Substitutions in a minibinder against a Chloroflexota oxidoreductase domain

The starting design is a 94-residue minibinder directed at an NADP-dependent oxidoreductase domain-containing protein from Chloroflexota. All structures and binding outcomes here come from computation, and none has been measured.

Target sequence: MATKVRTVGKEAGTAQITRSFELFQTDHIDLYQIHNMIDSKTHLPTLEPLKAEVKIEMIGVTALVDEAYPEIVEFMKKGCIDTVQIPYNVMDREVAKELLPTAEELGIGVLVMEPLKKGR

Starting binder: GEEEEEEEEASQRIIFFNKKSGVLFDIDFVVRKGKPLVILRKIKYSEDGGEEEEILEEVTIPIKDAPSSELVKQLSPRHQRILYVMVRIFRRQV

Co-folded model of the target and the binder:
Amino acid sequence: MATKVRTVGKEAGTAQITRSFELFQTDHIDLYQIHNMIDSKTHLPTLEPLKAEVKIEMIGVTALVDEAYPEIVEFMKKGCIDTVQIPYNVMDREVAKELLPTAEELGIGVLVMEPLKKGR
Amino acid sequence: GEEEEEEEEASQRIIFFNKKSGVLFDIDFVVRKGKPLVILRKIKYSEDGGEEEEILEEVTIPIKDAPSSELVKQLSPRHQRILYVMVRIFRRQV
């Protein structure tokens, strides 16, 4: 099971995270992602205890734009996430030169979202 | 009839970089004709821009066999665990 939190604020985030277990009818989620790093400083402390309790296997973040790259790298260095998901086009850009070695050093997996084909 | 662009569209792709050797492990989860497969690639990666990327090894196998692949054994233990979890996630989706 993989899902995301995408709200702002601790109460809304806690509610969404708690609801995920009810919606999937499960007590274990394999990957919980913070959508586009929205309010990641708020949501990470909510997710960390759930990972420690083995209710969540992995914590991740997704990102859309390369201008958030310094924030992604700084967040990766906190040592609390397992995956970073980025668009495919970021892999061809200079930002990958710092992100990839940082992920290797920290043992973080890089997930790549393939763009949709152009309506064919 | 049917369109030839049927279906590797439900892909998930994982990259593991090895800085010492300059190699990327590119692991592409795909569905072909309803069958979940993994395309495992070992790619020589240039830090200068990636224009000269070269596939050193490539294997396509059923997703259930990915954790035991010789290419996967070259990953760090932490990267292997991440791959195992991603295999489990993808199998549940297809």

The binder's first strand pairs with a target strand through backbone hydrogen bonds to V110 and V112. Its third helix rests hydrophobic side chains on target L31, M58 and L111, while its arginines meet target D30, E57 and D82. Each design is made from, and compared with, the best so far, called the template. Substituted positions are always the binder's.

Design 1. With I to E at position 15 and V to I at position 85, the complex is predicted to be far weaker than the template's. Strand residue 15 keeps its backbone bond to target V110 but trades packing on M91 and V110 for V112, while helix residue 85 loses target D30. A carboxylate in hydrophobic surroundings is a plausible cause. The template stays.

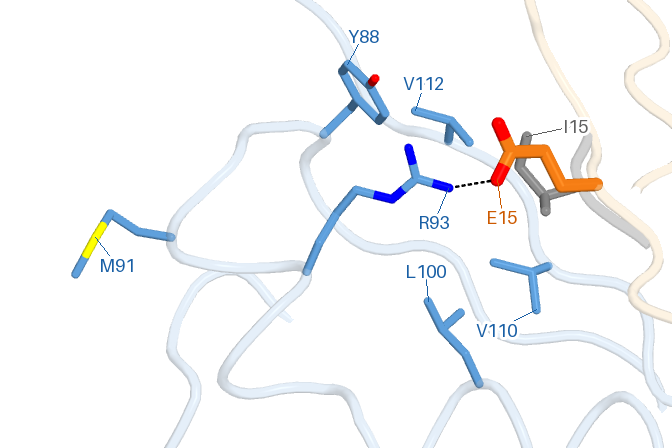
I to E at position 15 near target M91, V110 and V112, with the old side chain gray, the new one orange and target residues blue. Each close-up shows one of several predicted models, with close polar atoms joined by dashes; only those that persist from model to model count as bonds in the text.

Design 2. Relative to the template, F to Y at position 17 and E to P at position 47 seem to favor complex formation in the model. Either ring at strand position 17 lies on target L100 and P101. In the loop, E47 only grazes target K97, whereas P47 also brushes R93, A96 and P101 and may stiffen the backbone. Both substitutions enter the template.

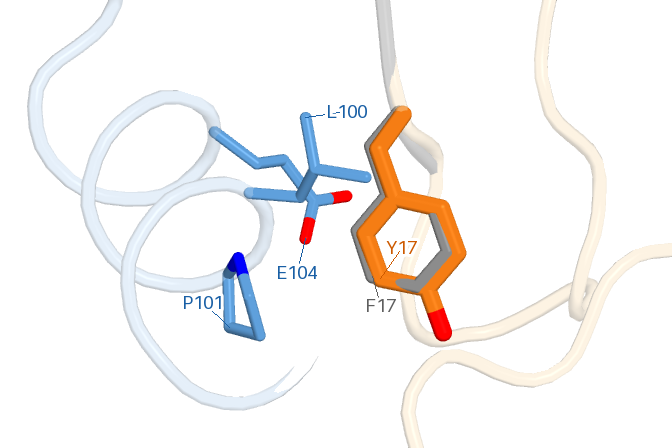
F to Y at position 17 beside target L100, P101 and E104.

Design 3. Carrying E to N at position 4 and V to I at position 85, the binder is expected to bind like the template, which stays. Loop position 4 makes no lasting contact either way. I85 again gives up target D30 while keeping E57 and M58. Its apparent harmlessness here points to E15 as the problem in design 1.

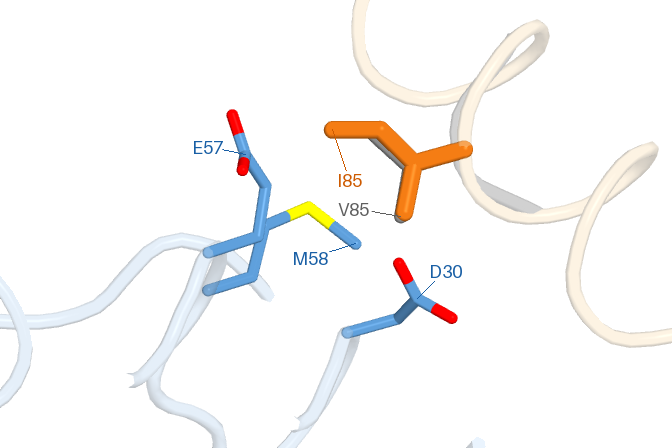
V to I at position 85 beside target D30, E57 and M58.

Design 4. With E to V at position 3 and Y to F at position 17, the modelled complex is about as tight as the template's. Loop position 3 stays off the target, and F17 covers target L100 and P101 as tyrosine does. The hydroxyl appears dispensable, suggesting that P47 drives the gain in design 2. The template keeps Y17.

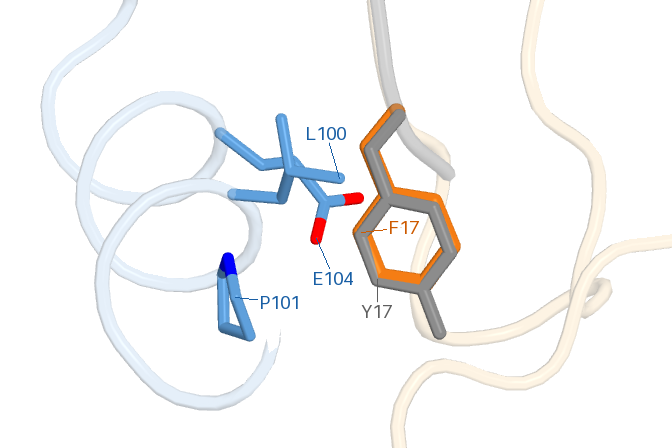
Y to F at position 17 beside target L100, P101 and E104.

Design 5. E to Y at position 6 and G to A at position 49 seem to leave predicted complex formation unaffected. Neither loop position engages the target before or after, so the added bulk finds no partner. Neither is kept.

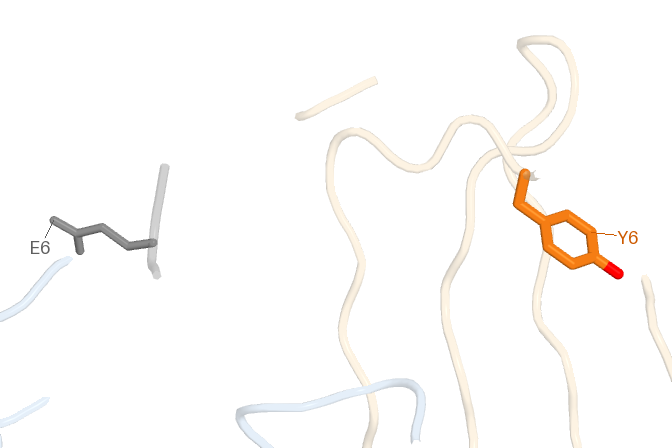
E to Y at position 6, with the old binder laid onto the new pose and no target residue close enough to draw.

Design 6. Carrying R to H at position 78 and R to E at position 88, the binder is predicted to bind worse, and the template stands. On the helix, H78 still contacts target G107 but loses the salt bridge to D82 and the hydrogen bond to the target's I81 backbone. E88 loses the bridges to target D30 and E57, acids that would be expected to repel it.

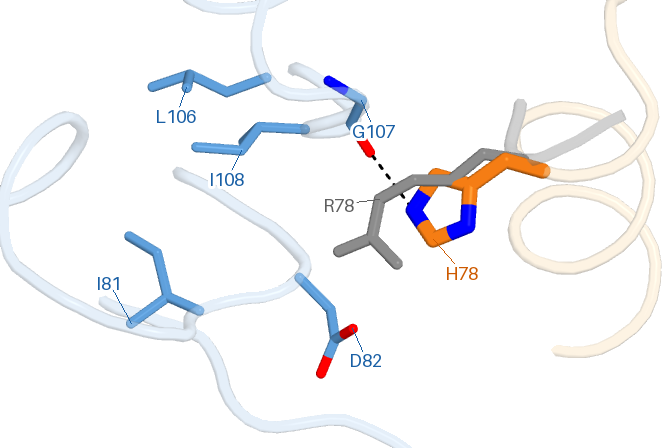
R to H at position 78 near target I81, D82 and G107.

Design 7. With E to D at position 3 and Y to Q at position 45, the computed complex is much weaker, and both are dropped. Position 3 remains out of contact. Loop residue Y45 packs on target L100, whereas Q45 has no steady partner. Since position 3 tolerates valine, losing the ring over this hydrophobic patch is the likelier cause.

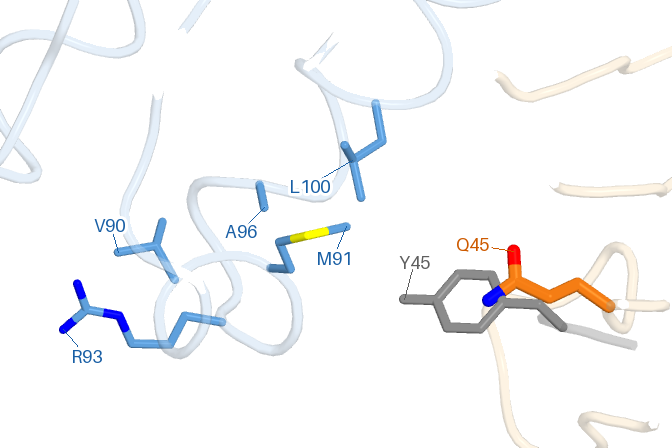
Y to Q at position 45 near target M91, A96 and L100.

Design 8. Relative to the template, P to G at position 47 and R to K at position 88 seem to disfavor the modelled complex. Flexible glycine gives up proline's light contacts with target R93, A96, K97 and P101. K88 bridges to target D30 but no longer to E57. Either loss could matter, and neither substitution is kept.

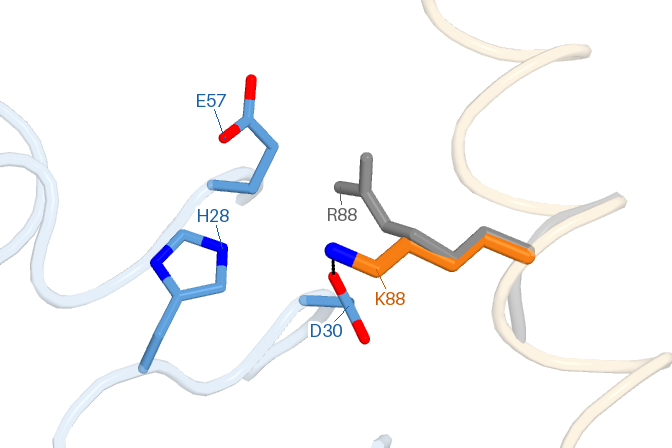
R to K at position 88 near target H28, D30 and E57.

Design 9. Carrying E to V at position 3 and E to S at position 53, the binder is expected to match the template, which stays. Neither loop position holds a steady contact, with or without its charge. Binder I89 picks up target L31, but it also does so in designs 7 and 8, so that contact explains little.

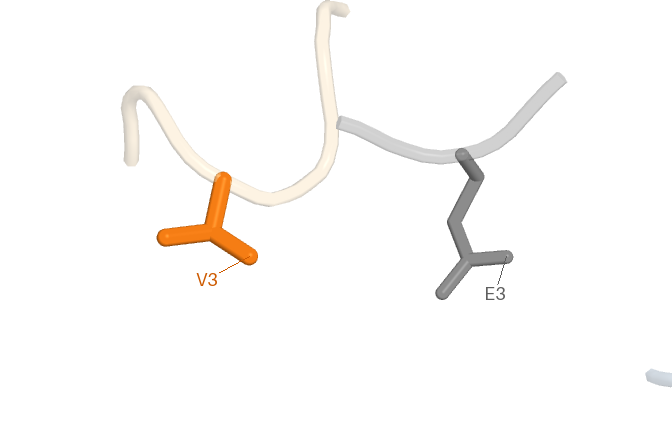
E to V at position 3, with the old binder overlaid on the new pose and no target residue near enough to show.

Design 10. With R to H at position 13 and M to V at position 86, the complex is predicted to be less tight. H13 preserves the strand's backbone bond to target V112, but loses packing on Y88 and V112, and its salt bridge to E114 becomes a hydrogen bond. Helix residue M86 packs on target L111, while V86 only skims L111 and M58. Both replacements may be too short, though their effects cannot be separated. The template stays.

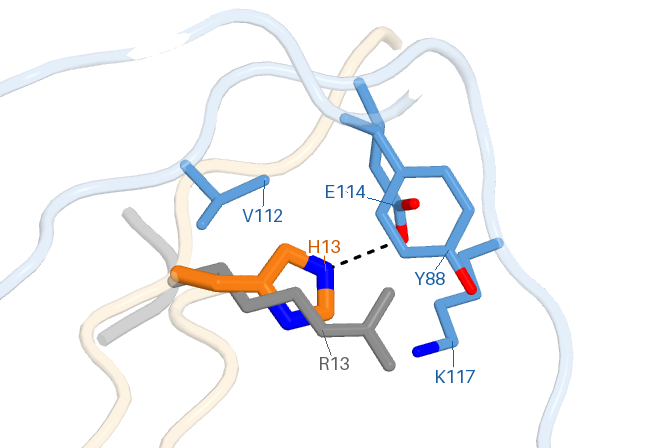
R to H at position 13 near target Y88, V112 and E114.

Design 11. E to P at position 4 and R to A at position 78 seem to leave computed complex formation unchanged, and neither is kept. Position 4 stays clear of the target. A78 still touches target G107 but loses arginine's hydrogen bonds and its bridge to D82. These therefore look expendable, which implicates E88 in design 6, although histidine could carry its own cost.

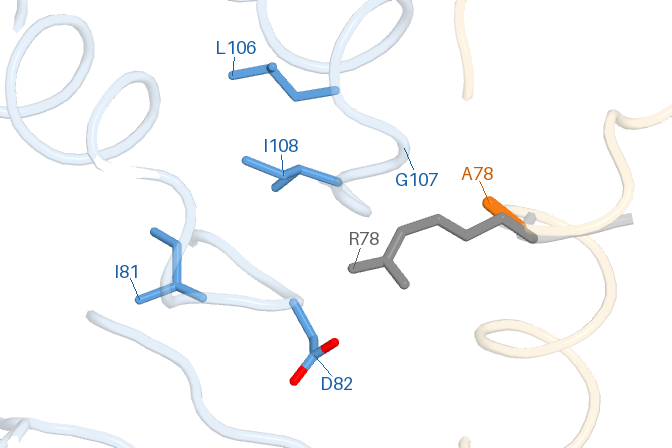
R to A at position 78 near target I81, D82 and G107.

Design 12. Carrying E to V at position 3 and I to V at position 61, the binder is predicted to bind like the template, which stays. Neither residue has a stable target contact before or after, and the fourth strand apparently tolerates a smaller side chain at 61.

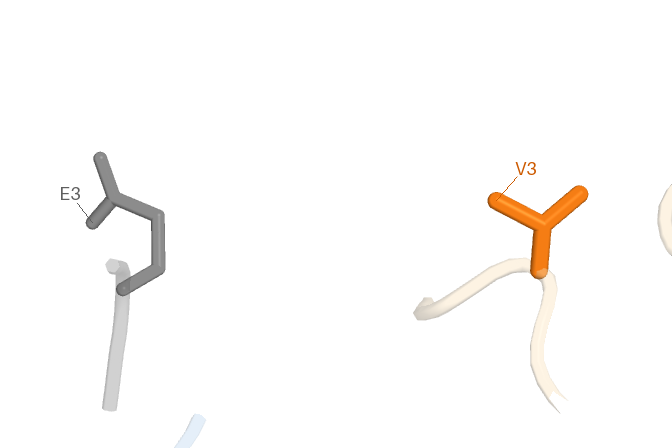
E to V at position 3, with the old binder superposed on the new pose and no target residue within drawing range.

Design 13. With E to D at position 6 and R to K at position 88, the modelled complex is about as tight as the template's, and neither is adopted. Position 6 remains out of contact, and K88 again bridges only to target D30. Retaining the positive charge seems sufficient, making the loss of proline the likelier fault in design 8.

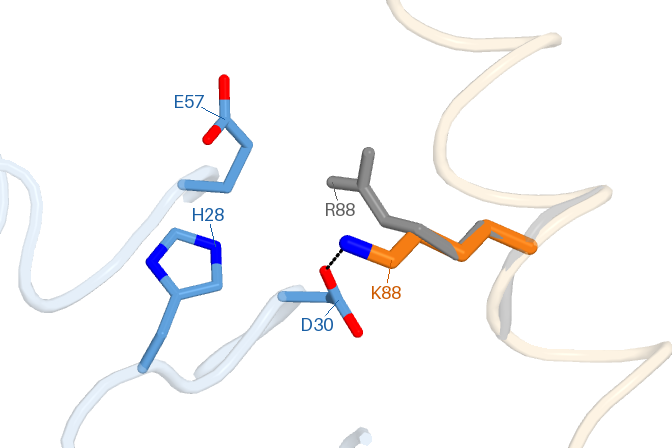
R to K at position 88 beside target H28, D30 and E57.

Design 14. Relative to the template, V to A at position 38 and E to S at position 51 seem to favor the predicted complex. Position 38, on the third strand, is off the interface either way. Loop residue 51 goes from no steady contact to grazing target R93. Binder S46 gains a backbone hydrogen bond to R93, H79 bonds to the target's I108 backbone, and I89 reaches target L31. The loop may settle better, but neither substitution is isolated. Both enter the template.

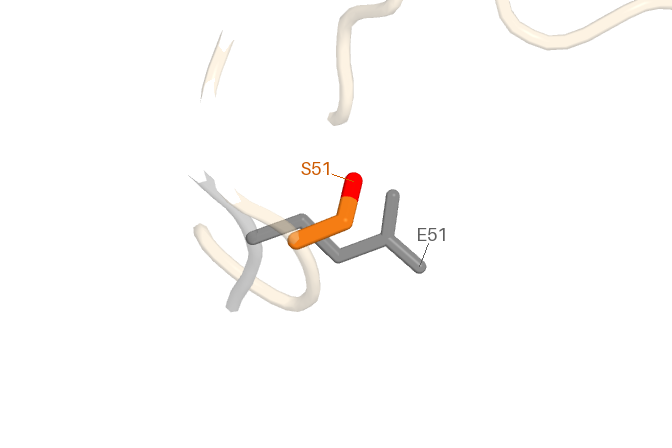
E to S at position 51, with no target residue close enough to draw.

Design 15. Carrying L to V at position 24 and G to I at position 50, the binder is expected to bind worse, so the template stands. On the second strand, L24 lightly touches target L100 and V24 does not. Loop position 50 has no contact either way. Binder Y45 also loses L100, and S46 and E53 lose target R93, suggesting that the loop shifts.

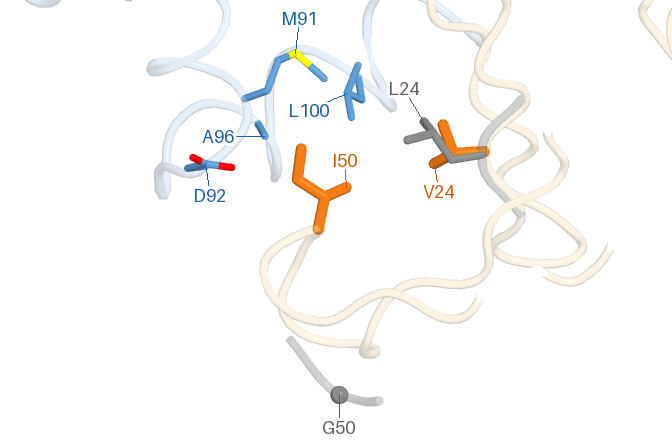
L to V at position 24 and G to I at position 50 near target M91, A96 and L100, with the old binder laid onto the new pose.

Design 16. With R to E at position 81 and M to Y at position 86, the computed complex is weaker, and both are dropped. E81 forfeits the salt bridge to target E57, and Y86 keeps target L111 but loses M58. Binder S46 and E53 also release target R93, and R78 loses its bond to target L106. Charge reversal and a rigid ring could each unsettle the helix.

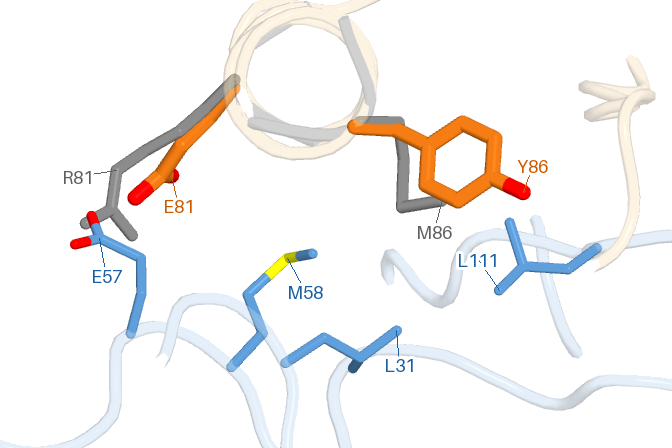
R to E at position 81 and M to Y at position 86 near target E57, M58 and L111.

Design 17. I to V at position 15 and G to I at position 50 seem to leave predicted complex formation unaffected, and the template stays. V15 keeps the backbone bond to target V110 and the packing on V112, and adds packing on V110. I50 remains out of contact, and binder S46 loses its bond to target R93 without evident cost. Tolerance of I50 points to V24 as the liability in design 15.

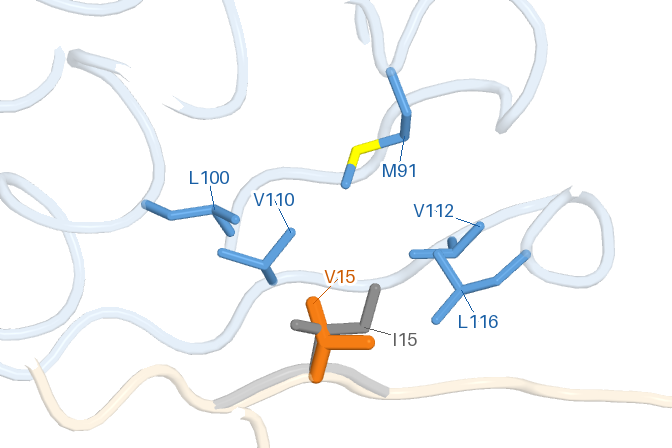
I to V at position 15 near target M91, V110 and V112.

The best design overall is design 14, with Y17, A38, P47 and S51. It is predicted to bind better than the start, and its interface is modelled with confidence.

Final binder: GEEEEEEEEASQRIIFYNKKSGVLFDIDFVVRKGKPLAILRKIKYSPDGGSEEEILEEVTIPIKDAPSSELVKQLSPRHQRILYVMVRIFRRQV

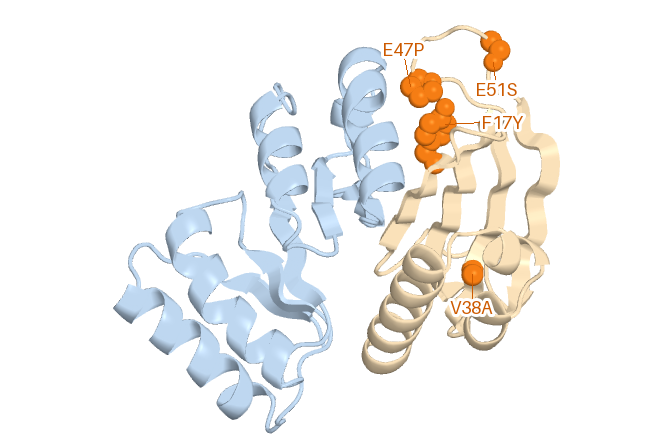
The final complex, with the target pale blue, the binder pale orange and side chains that differ from the start as orange spheres.

The predictions favor a binder strand paired with target V110 and V112, with isoleucine or valine at position 15 and, tentatively, arginine at 13 facing target E114. Around target L100 and P101, they favor either phenylalanine or tyrosine at 17, tyrosine at 45, leucine at 24 and proline at 47. A38 and S51 are supported only as a pair.

On the helix, the favored designs keep hydrophobic residues at 82, 85, 86 and 89 against target L31, M58 and L111, with methionine the safest choice at 86. They also keep positive charges at 81, 88 and 92 toward target D30 and E57, with lysine acceptable at 88. Position 78 tolerates alanine, and the changes near the N-terminus appear to offer little. Although every substitution comes paired with another, the predictions argue most strongly against an acid at 15 or loss of the ring at 45, and also against acids at 81 or 88, glycine at 47 and a shorter side chain at 24.